# Shaping a minibinder for an invasion associated locus B family protein

The target is an invasion associated locus B family protein from Thioalkalivibrio.

Target sequence: MLGALVALAPTIASGQQAQQPAPAPGQAPAQAPQPVQQEPEVTTHQDWESLCWELDDGSEFCQMQQTLQVENQGQQGPYLQTTVRSEGDRHVMELLLPLGVDLRPGIVMQVDEGEERNAGFVTCIQQGCVAATELTDEMLGELRGGRELNVGFRPLQSEQVLVFDVSLMGFTAASNRL

Starting binder sequence: KMSFKEAFKIFKEALEFLKKNKKDFKFEDFEKMREEIKKYILKNYPKYKDNEKDLSVVINFFMMFINILN

Predicted starting complex, target first:
């Protein structure tokens, strides 16, 4: 299933169900390969997971993700989900942040003590707000060589920046699978 | 800048203190809860006194998730 990929664009998945003009019954002109199964094969690389689907043309589609969820013994708190996928020769990173953030400044990303880089928000869904950026070869190298990706955002109406620390342990191994 | 994990930990610490130490404390009064959390944080983490406005907004942000947290 491109469900984990669809989680990076869940409005499209819901809209596909609601808005999609279905082809005639028994006819689905597949412009792109589709997953054979709904559930991906999951592989753990330290703090990152690879999610891989077999497609109906015999190829494989993978993405990698990490979910930061603040837990306090049976409670669930605000979370951050970071996903990376390959699209041809390009890599895209998407970050799902909690609702209630200031969209206007976007987010700030920084590997360890390195260069700060901005990413804009694309959309908000019921699960949170999605920021996205294309990863250059330089940014991929930084992520593969780093220990932490710091993700900063501002709550709505606040000048205070809150920062998630995303572990990069296992990032290289997971990214090699993309 | 403030670590999200540290900020959330302090917020939860304040909530747990109120549950244990305020007789007849009720979570249905969100304005009173916000003020008590702010009071706890300013008493126990006085460095936040320099920016009480942003503290109040961050508390409000975490309060949005109170039903999920409990």

All structures and binding changes described here are computational predictions, not laboratory measurements.

## 1. Met2→Arg

Swapping the binder's Met2 for arginine brings a large predicted loss, and the starting design remains the incumbent. Met2, in the N-terminal loop, lies against target Gln160 and Leu162 while its backbone pairs with target Val161 and Val163. The mutant cannot be placed reliably on the target. A long, charged side chain plausibly suits this partly nonpolar spot poorly.

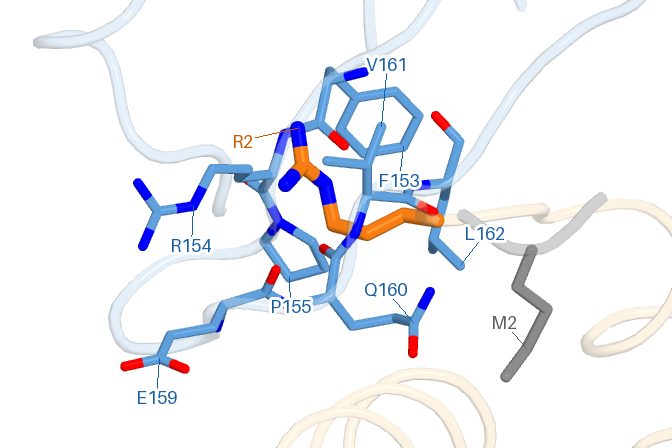
Met2→Arg is overlaid on the earlier pose near target Gln160, Val161 and Leu162, with the old side chain gray, the new one orange and target residues blue. Only one of the repeated predictions is pictured each time, with dashes for its possible hydrogen bonds; the description keeps to bonds found in a majority of the models.

## 2. Lys19→Met + Phe62→Tyr + Ile68→Val

These three swaps also produce a large predicted loss. Of the original residues, only Phe62 in helix 3 reaches the target, grazing its Leu162. The mutant has no dependable modelled placement. Burying tyrosine's hydroxyl could be costly, but the sparse contacts single out no swap.

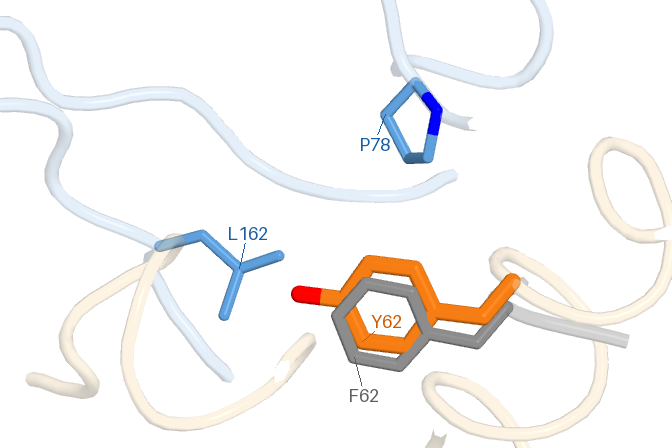
Phe62→Tyr is shown beside target Pro78 and Leu162.

## 3. Lys1→Arg + Met2→Val + Ser3→Lys

Changing the first three residues together yields a predicted gain, and this mutant becomes the incumbent. Arg1 preserves the salt bridge to target Glu116, and Val2 keeps the backbone pairing. Where Ser3 only brushes the surface, Lys3 forms a salt bridge with target Asp165. That second charge pair is an attractive explanation, although its contribution is not isolated.

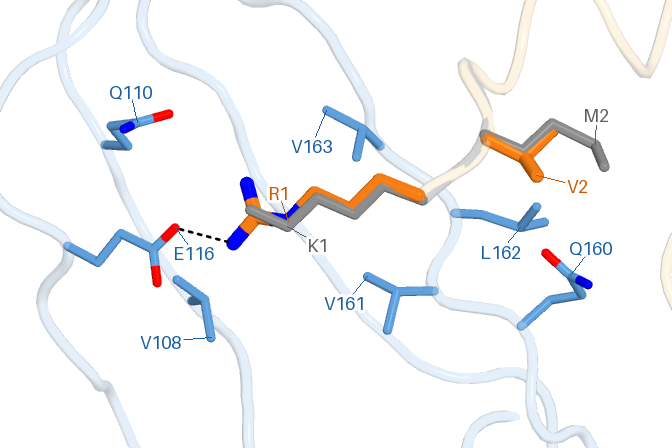
Lys1→Arg + Met2→Val appear with target Glu116, Val161, Leu162 and Val163.

## 4. Phe4→Tyr + Ile68→Asn + Leu69→Tyr

This combination leaves predicted binding about level and is not kept. Tyr4, in helix 1, retains much of phenylalanine's packing and adds a hydrogen bond to the backbone of target Pro78. In helix 3, positions 68 and 69 lose their backbone hydrogen bonds to target Asn72, and Tyr69 bonds to target Gln75 instead. The binder shifts, apparently trading old contacts for others of similar worth.

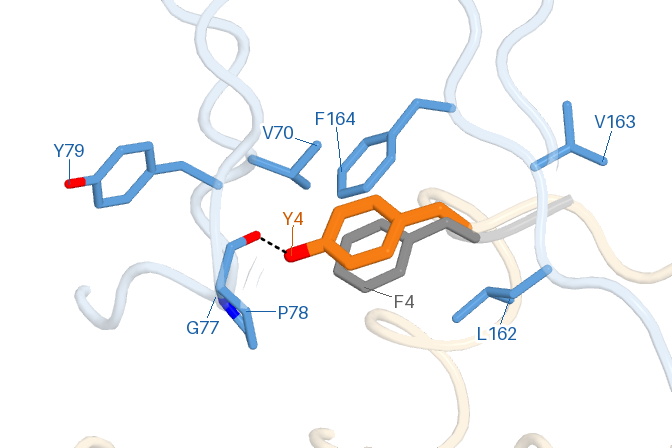
Phe4→Tyr is shown among target Val70, Pro78, Tyr79 and Phe164.

## 5. Met64→Phe + Leu69→Thr

A predicted loss follows these two helix 3 swaps. Phe64 reaches target Leu99 and Gly100, whereas the incumbent's methionine has no lasting contact. However, binder positions 68 and 69 both give up backbone hydrogen bonds to target Asn72. The added packing may not repay a looser helix end.

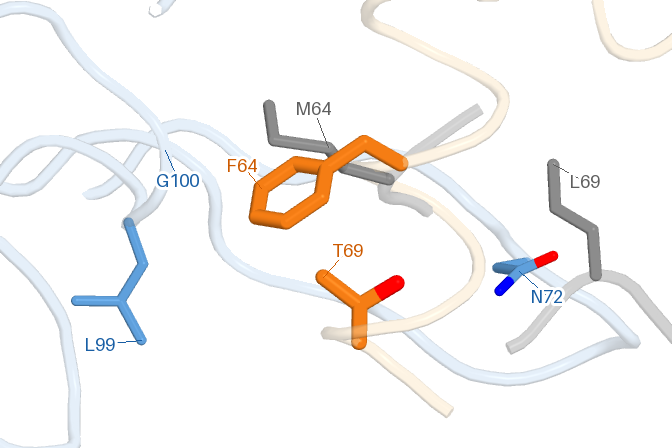
Met64→Phe + Leu69→Thr appear near target Asn72, Leu99 and Gly100, with the old binder overlaid on the new pose.

## 6. Arg1→Met + Val57→Thr

Together these swaps incur a large predicted loss. Neutral Met1 cannot maintain the salt bridge to target Glu116. Thr57, in helix 3, gains hydrogen bonds to target Ser158 and the Gln160 backbone, but the binder moves and its Phe61 leaves target Pro98, Phe153 and Pro155. The missing charge, the displaced ring or both could be responsible.

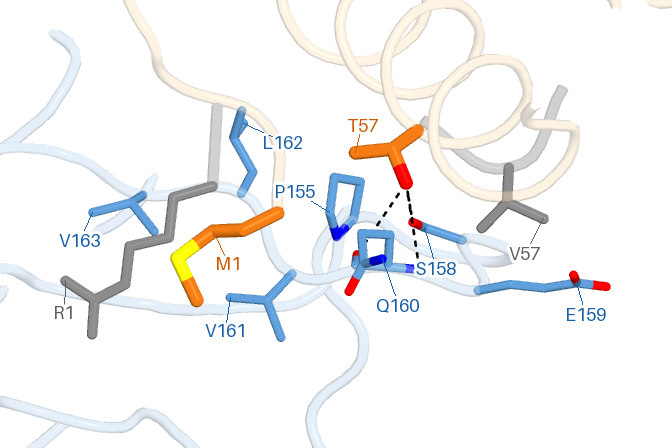
Arg1→Met + Val57→Thr appear near target Ser158, Gln160 and Val163, with the old binder overlaid on the new pose.

## 7. Phe8→Met + Lys12→Gln

This pair in helix 1 gives a predicted loss. Met8 keeps phenylalanine's contact with target Val70 and adds target Tyr79, while position 12 stays at the fringe of the interface. Elsewhere, binder Lys3 loses its salt bridge to target Asp165, which may outweigh the extra packing.

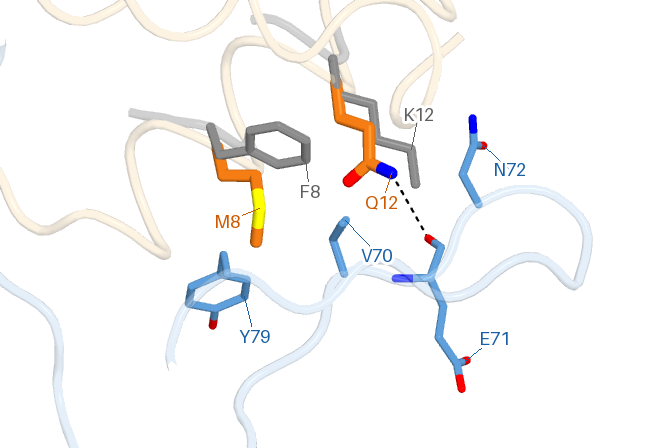
Phe8→Met + Lys12→Gln are shown with target Val70, Glu71, Asn72 and Tyr79.

## 8. Ser56→Asp

Aspartate at position 56 delivers a predicted gain and joins the incumbent. Neither residue at this helix 3 site holds a contact with the target, so the effect seems indirect. Binder Phe4 now meets target Phe153, and binder Lys5 meets target Tyr79, while some other contacts lapse. How the new charge brings this about is unclear.

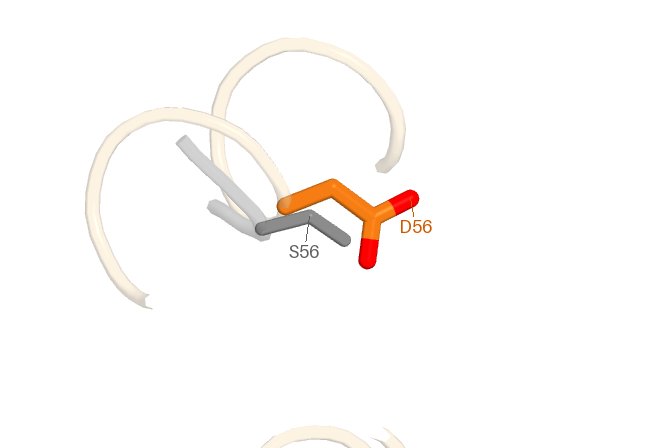
Ser56→Asp is shown with no target residue near enough to draw.

## 9. Val2→Tyr

Putting tyrosine at position 2 results in a predicted loss. Tyr2 preserves valine's backbone pairing and contact with target Gln160, and also reaches target Leu162, though binder Lys5 leaves target Tyr79. These contacts offer no clear cause. Taken with the arginine mutant, the result suggests that large side chains bearing polar groups fit poorly here.

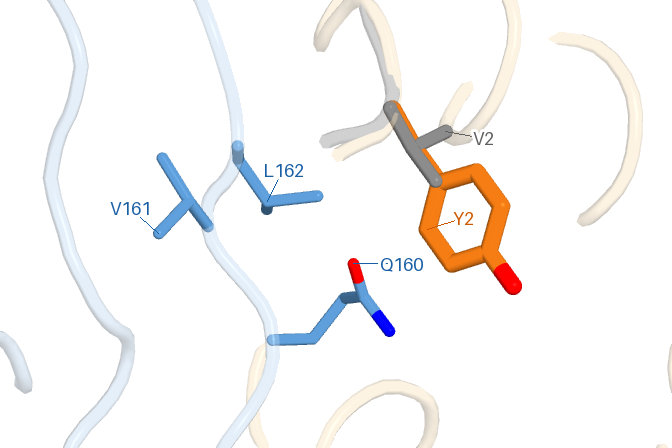
Val2→Tyr appears alongside target Gln160, Val161 and Leu162.

## 10. Phe4→Val + Arg34→Lys + Asn60→Ala

The outcome of this triple swap is a predicted loss. Val4 keeps its backbone bond and its packing with target Phe153 and Phe164, but lacks the ring's contact with target Tyr79. Ala60 in helix 3 newly meets target Pro155, and Lys34 in helix 2 skims target Gln157. Binder Lys12 also loses a hydrogen bond to target Asn72. The cost cannot be assigned to one swap.

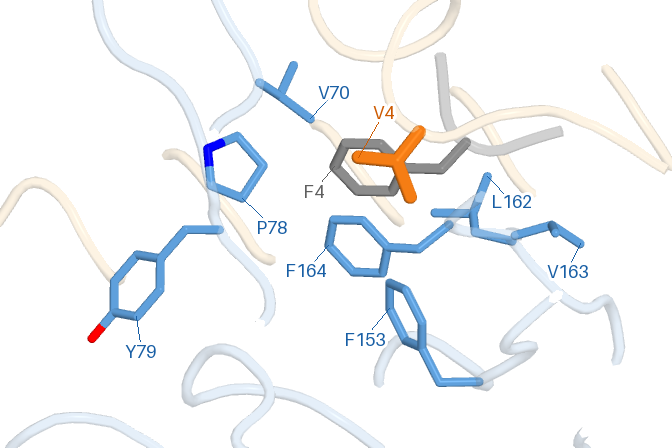
Phe4→Val is shown among target Tyr79, Phe153, Leu162 and Phe164.

## 11. Val58→Ser

Serine in place of Val58 leads to a predicted loss. The valine, in helix 3, sits lightly against target Ser158 and Gln160, and serine hydrogen-bonds to the latter. Meanwhile, binder Asp54 loses its hydrogen bond to target Ser158 and lies close to the like charge of target Glu159. The new polar contact seems to come at its neighbour's expense.

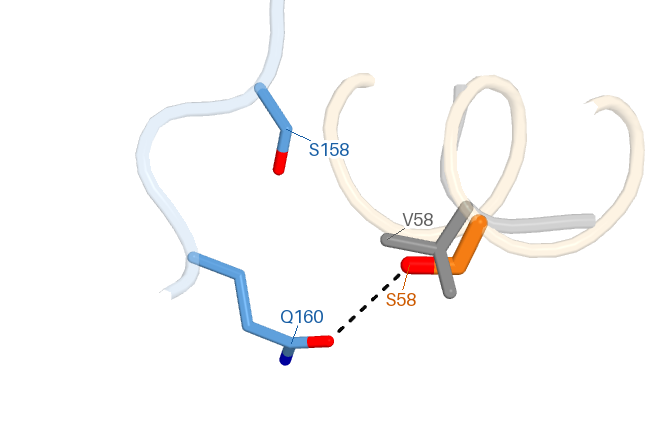
Val58→Ser appears beside target Ser158 and Gln160.

## 12. Arg1→Lys + Ile66→Leu

With these two conservative swaps the prediction hardly moves, so the incumbent stands. Lys1 reproduces arginine's salt bridge to target Glu116 and its packing against target Val161 and Val163, suggesting that either positive residue serves. Leu66, in helix 3, has less contact with target Asn72 than isoleucine does, at no evident cost.

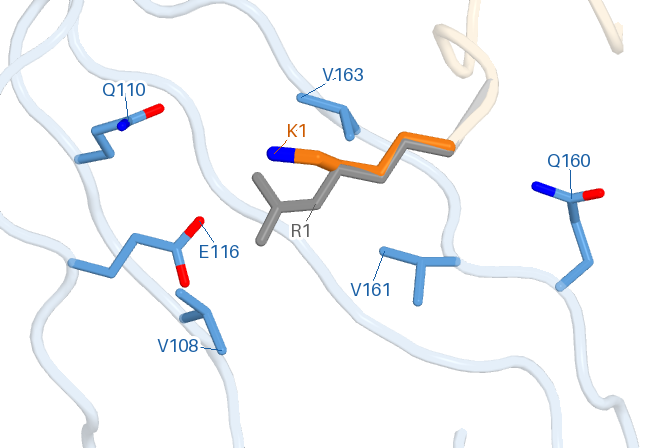
Arg1→Lys is shown with target Glu116, Val161 and Val163.

## 13. Phe61→Val

Shrinking Phe61 to valine causes a large predicted loss. From helix 3, the ring spans target Pro98, Gly100, Phe153, Pro155 and Leu162. Valine reaches only the leucine, and the binder shifts. Proline and aromatic rings offer broad nonpolar faces, and a short, branched side chain is probably too small to cover them.

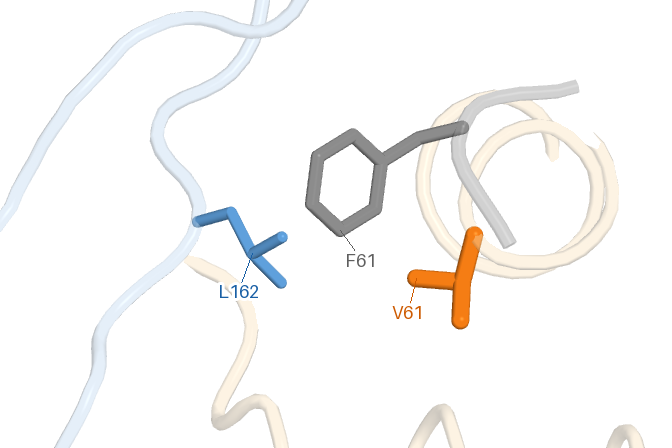
Phe61→Val appears beside target Leu162, with the old binder overlaid on the new pose.

## 14. Asp54→Ile

The isoleucine mutant at position 54 suffers a large predicted loss. Asp54, in helix 3, hydrogen-bonds to target Ser158 and the backbone of target Glu159. Isoleucine makes neither bond and simply rests against target Gln160. This target loop appears to need a polar partner here, for which hydrocarbon is no substitute.

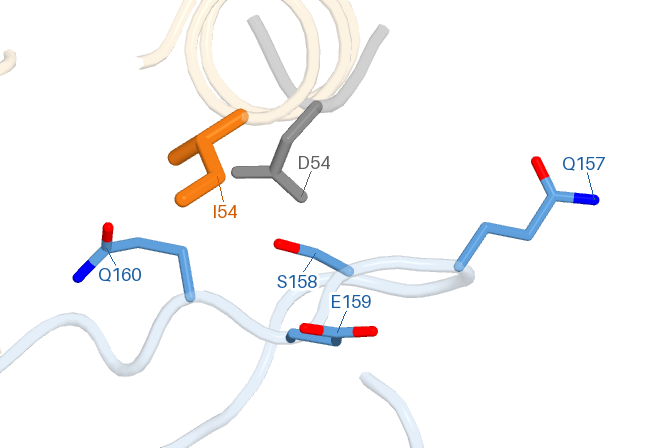
Asp54→Ile is shown against target Gln157, Ser158, Glu159 and Gln160.

## 15. Val57→Gly + Ile68→Asn

These helix 3 swaps earn a predicted gain, and both enter the incumbent. Each reduces direct contact: position 57 with target Gln157 and Ser158, and position 68 with target Leu99. In exchange, binder Val58 settles against target Gln160, binder Met64 meets target Leu99, and Asp54 now bonds to target Ser158 through its own backbone. Removing bulk may let the helix seat better, but neither swap is tested alone.

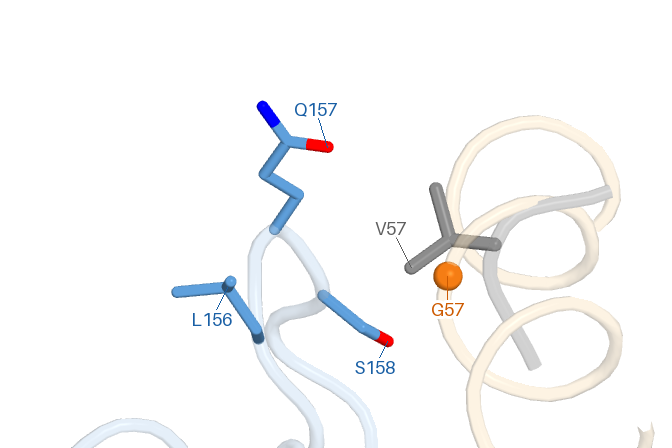
Val57→Gly appears next to target Leu156, Gln157 and Ser158.

## 16. Phe4→Val + Lys12→Val

Two valines in helix 1 leave predicted binding essentially unchanged, and the incumbent holds. Val4 again loses target Tyr79 but retains its backbone bond and touches several nonpolar neighbours. Val12 lies against target Asn72, Gln73 and Gln75, a stretch that lysine only grazes. A ring at position 4 thus seems dispensable here, though the second valine may be compensating.

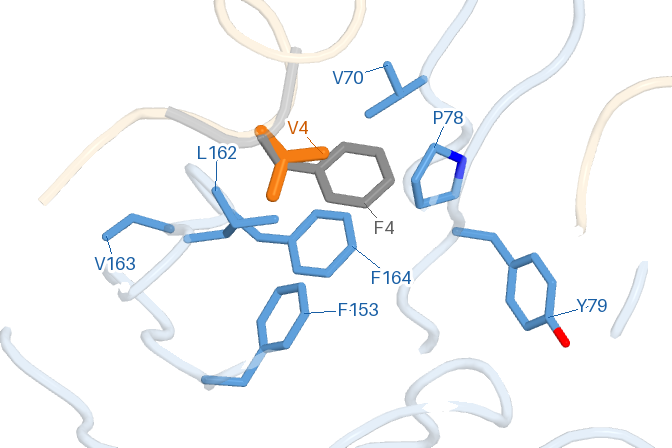
Phe4→Val is shown with target Val70, Pro78, Phe153 and Phe164.

## The resulting design

The best design is mutant 15, which carries Lys1→Arg + Met2→Val + Ser3→Lys + Ser56→Asp + Val57→Gly + Ile68→Asn. It shows a large predicted gain over the start, and its interface is modelled with confidence.

Final binder sequence: RVKFKEAFKIFKEALEFLKKNKKDFKFEDFEKMREEIKKYILKNYPKYKDNEKDLDGVINFFMMFINNLN

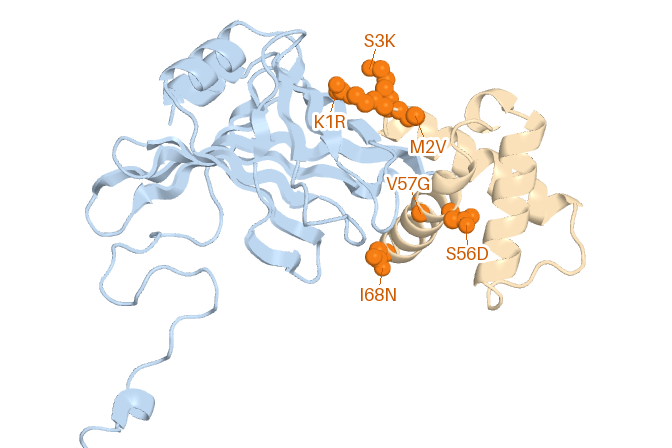
The final complex has the target in pale blue, the binder in pale orange and the side chains that differ from the start as orange spheres.

## What this target wants from a binder

The predictions favor an N-terminus whose backbone pairs with target Val161 and Val163, flanked by positive charges: arginine or lysine at position 1 for target Glu116, and lysine at 3 for target Asp165. Position 2 does well with a modest nonpolar residue such as valine. Position 4 supplies hydrophobic packing near target Phe153 and Phe164, with some latitude in size.

On helix 3, they favor a broad aromatic ring at 61 for the patch around target Pro98, Phe153 and Pro155, and a hydrogen-bonding aspartate at 54 for the target's Ser158–Glu159 loop. Aspartate at 56, valine at 58, and glycine at 57 together with asparagine at 68 support this arrangement. Nonpolar binder residues at 8, 62, 64, 65, 66 and 69 complete the modelled interface.

The predictions argue against arginine or tyrosine at 2, a shrunken side chain at 61, a nonpolar one at 54 and serine at 58. Extra contacts are not enough in themselves, as several mutants add them, disturb existing ones and end in a predicted loss.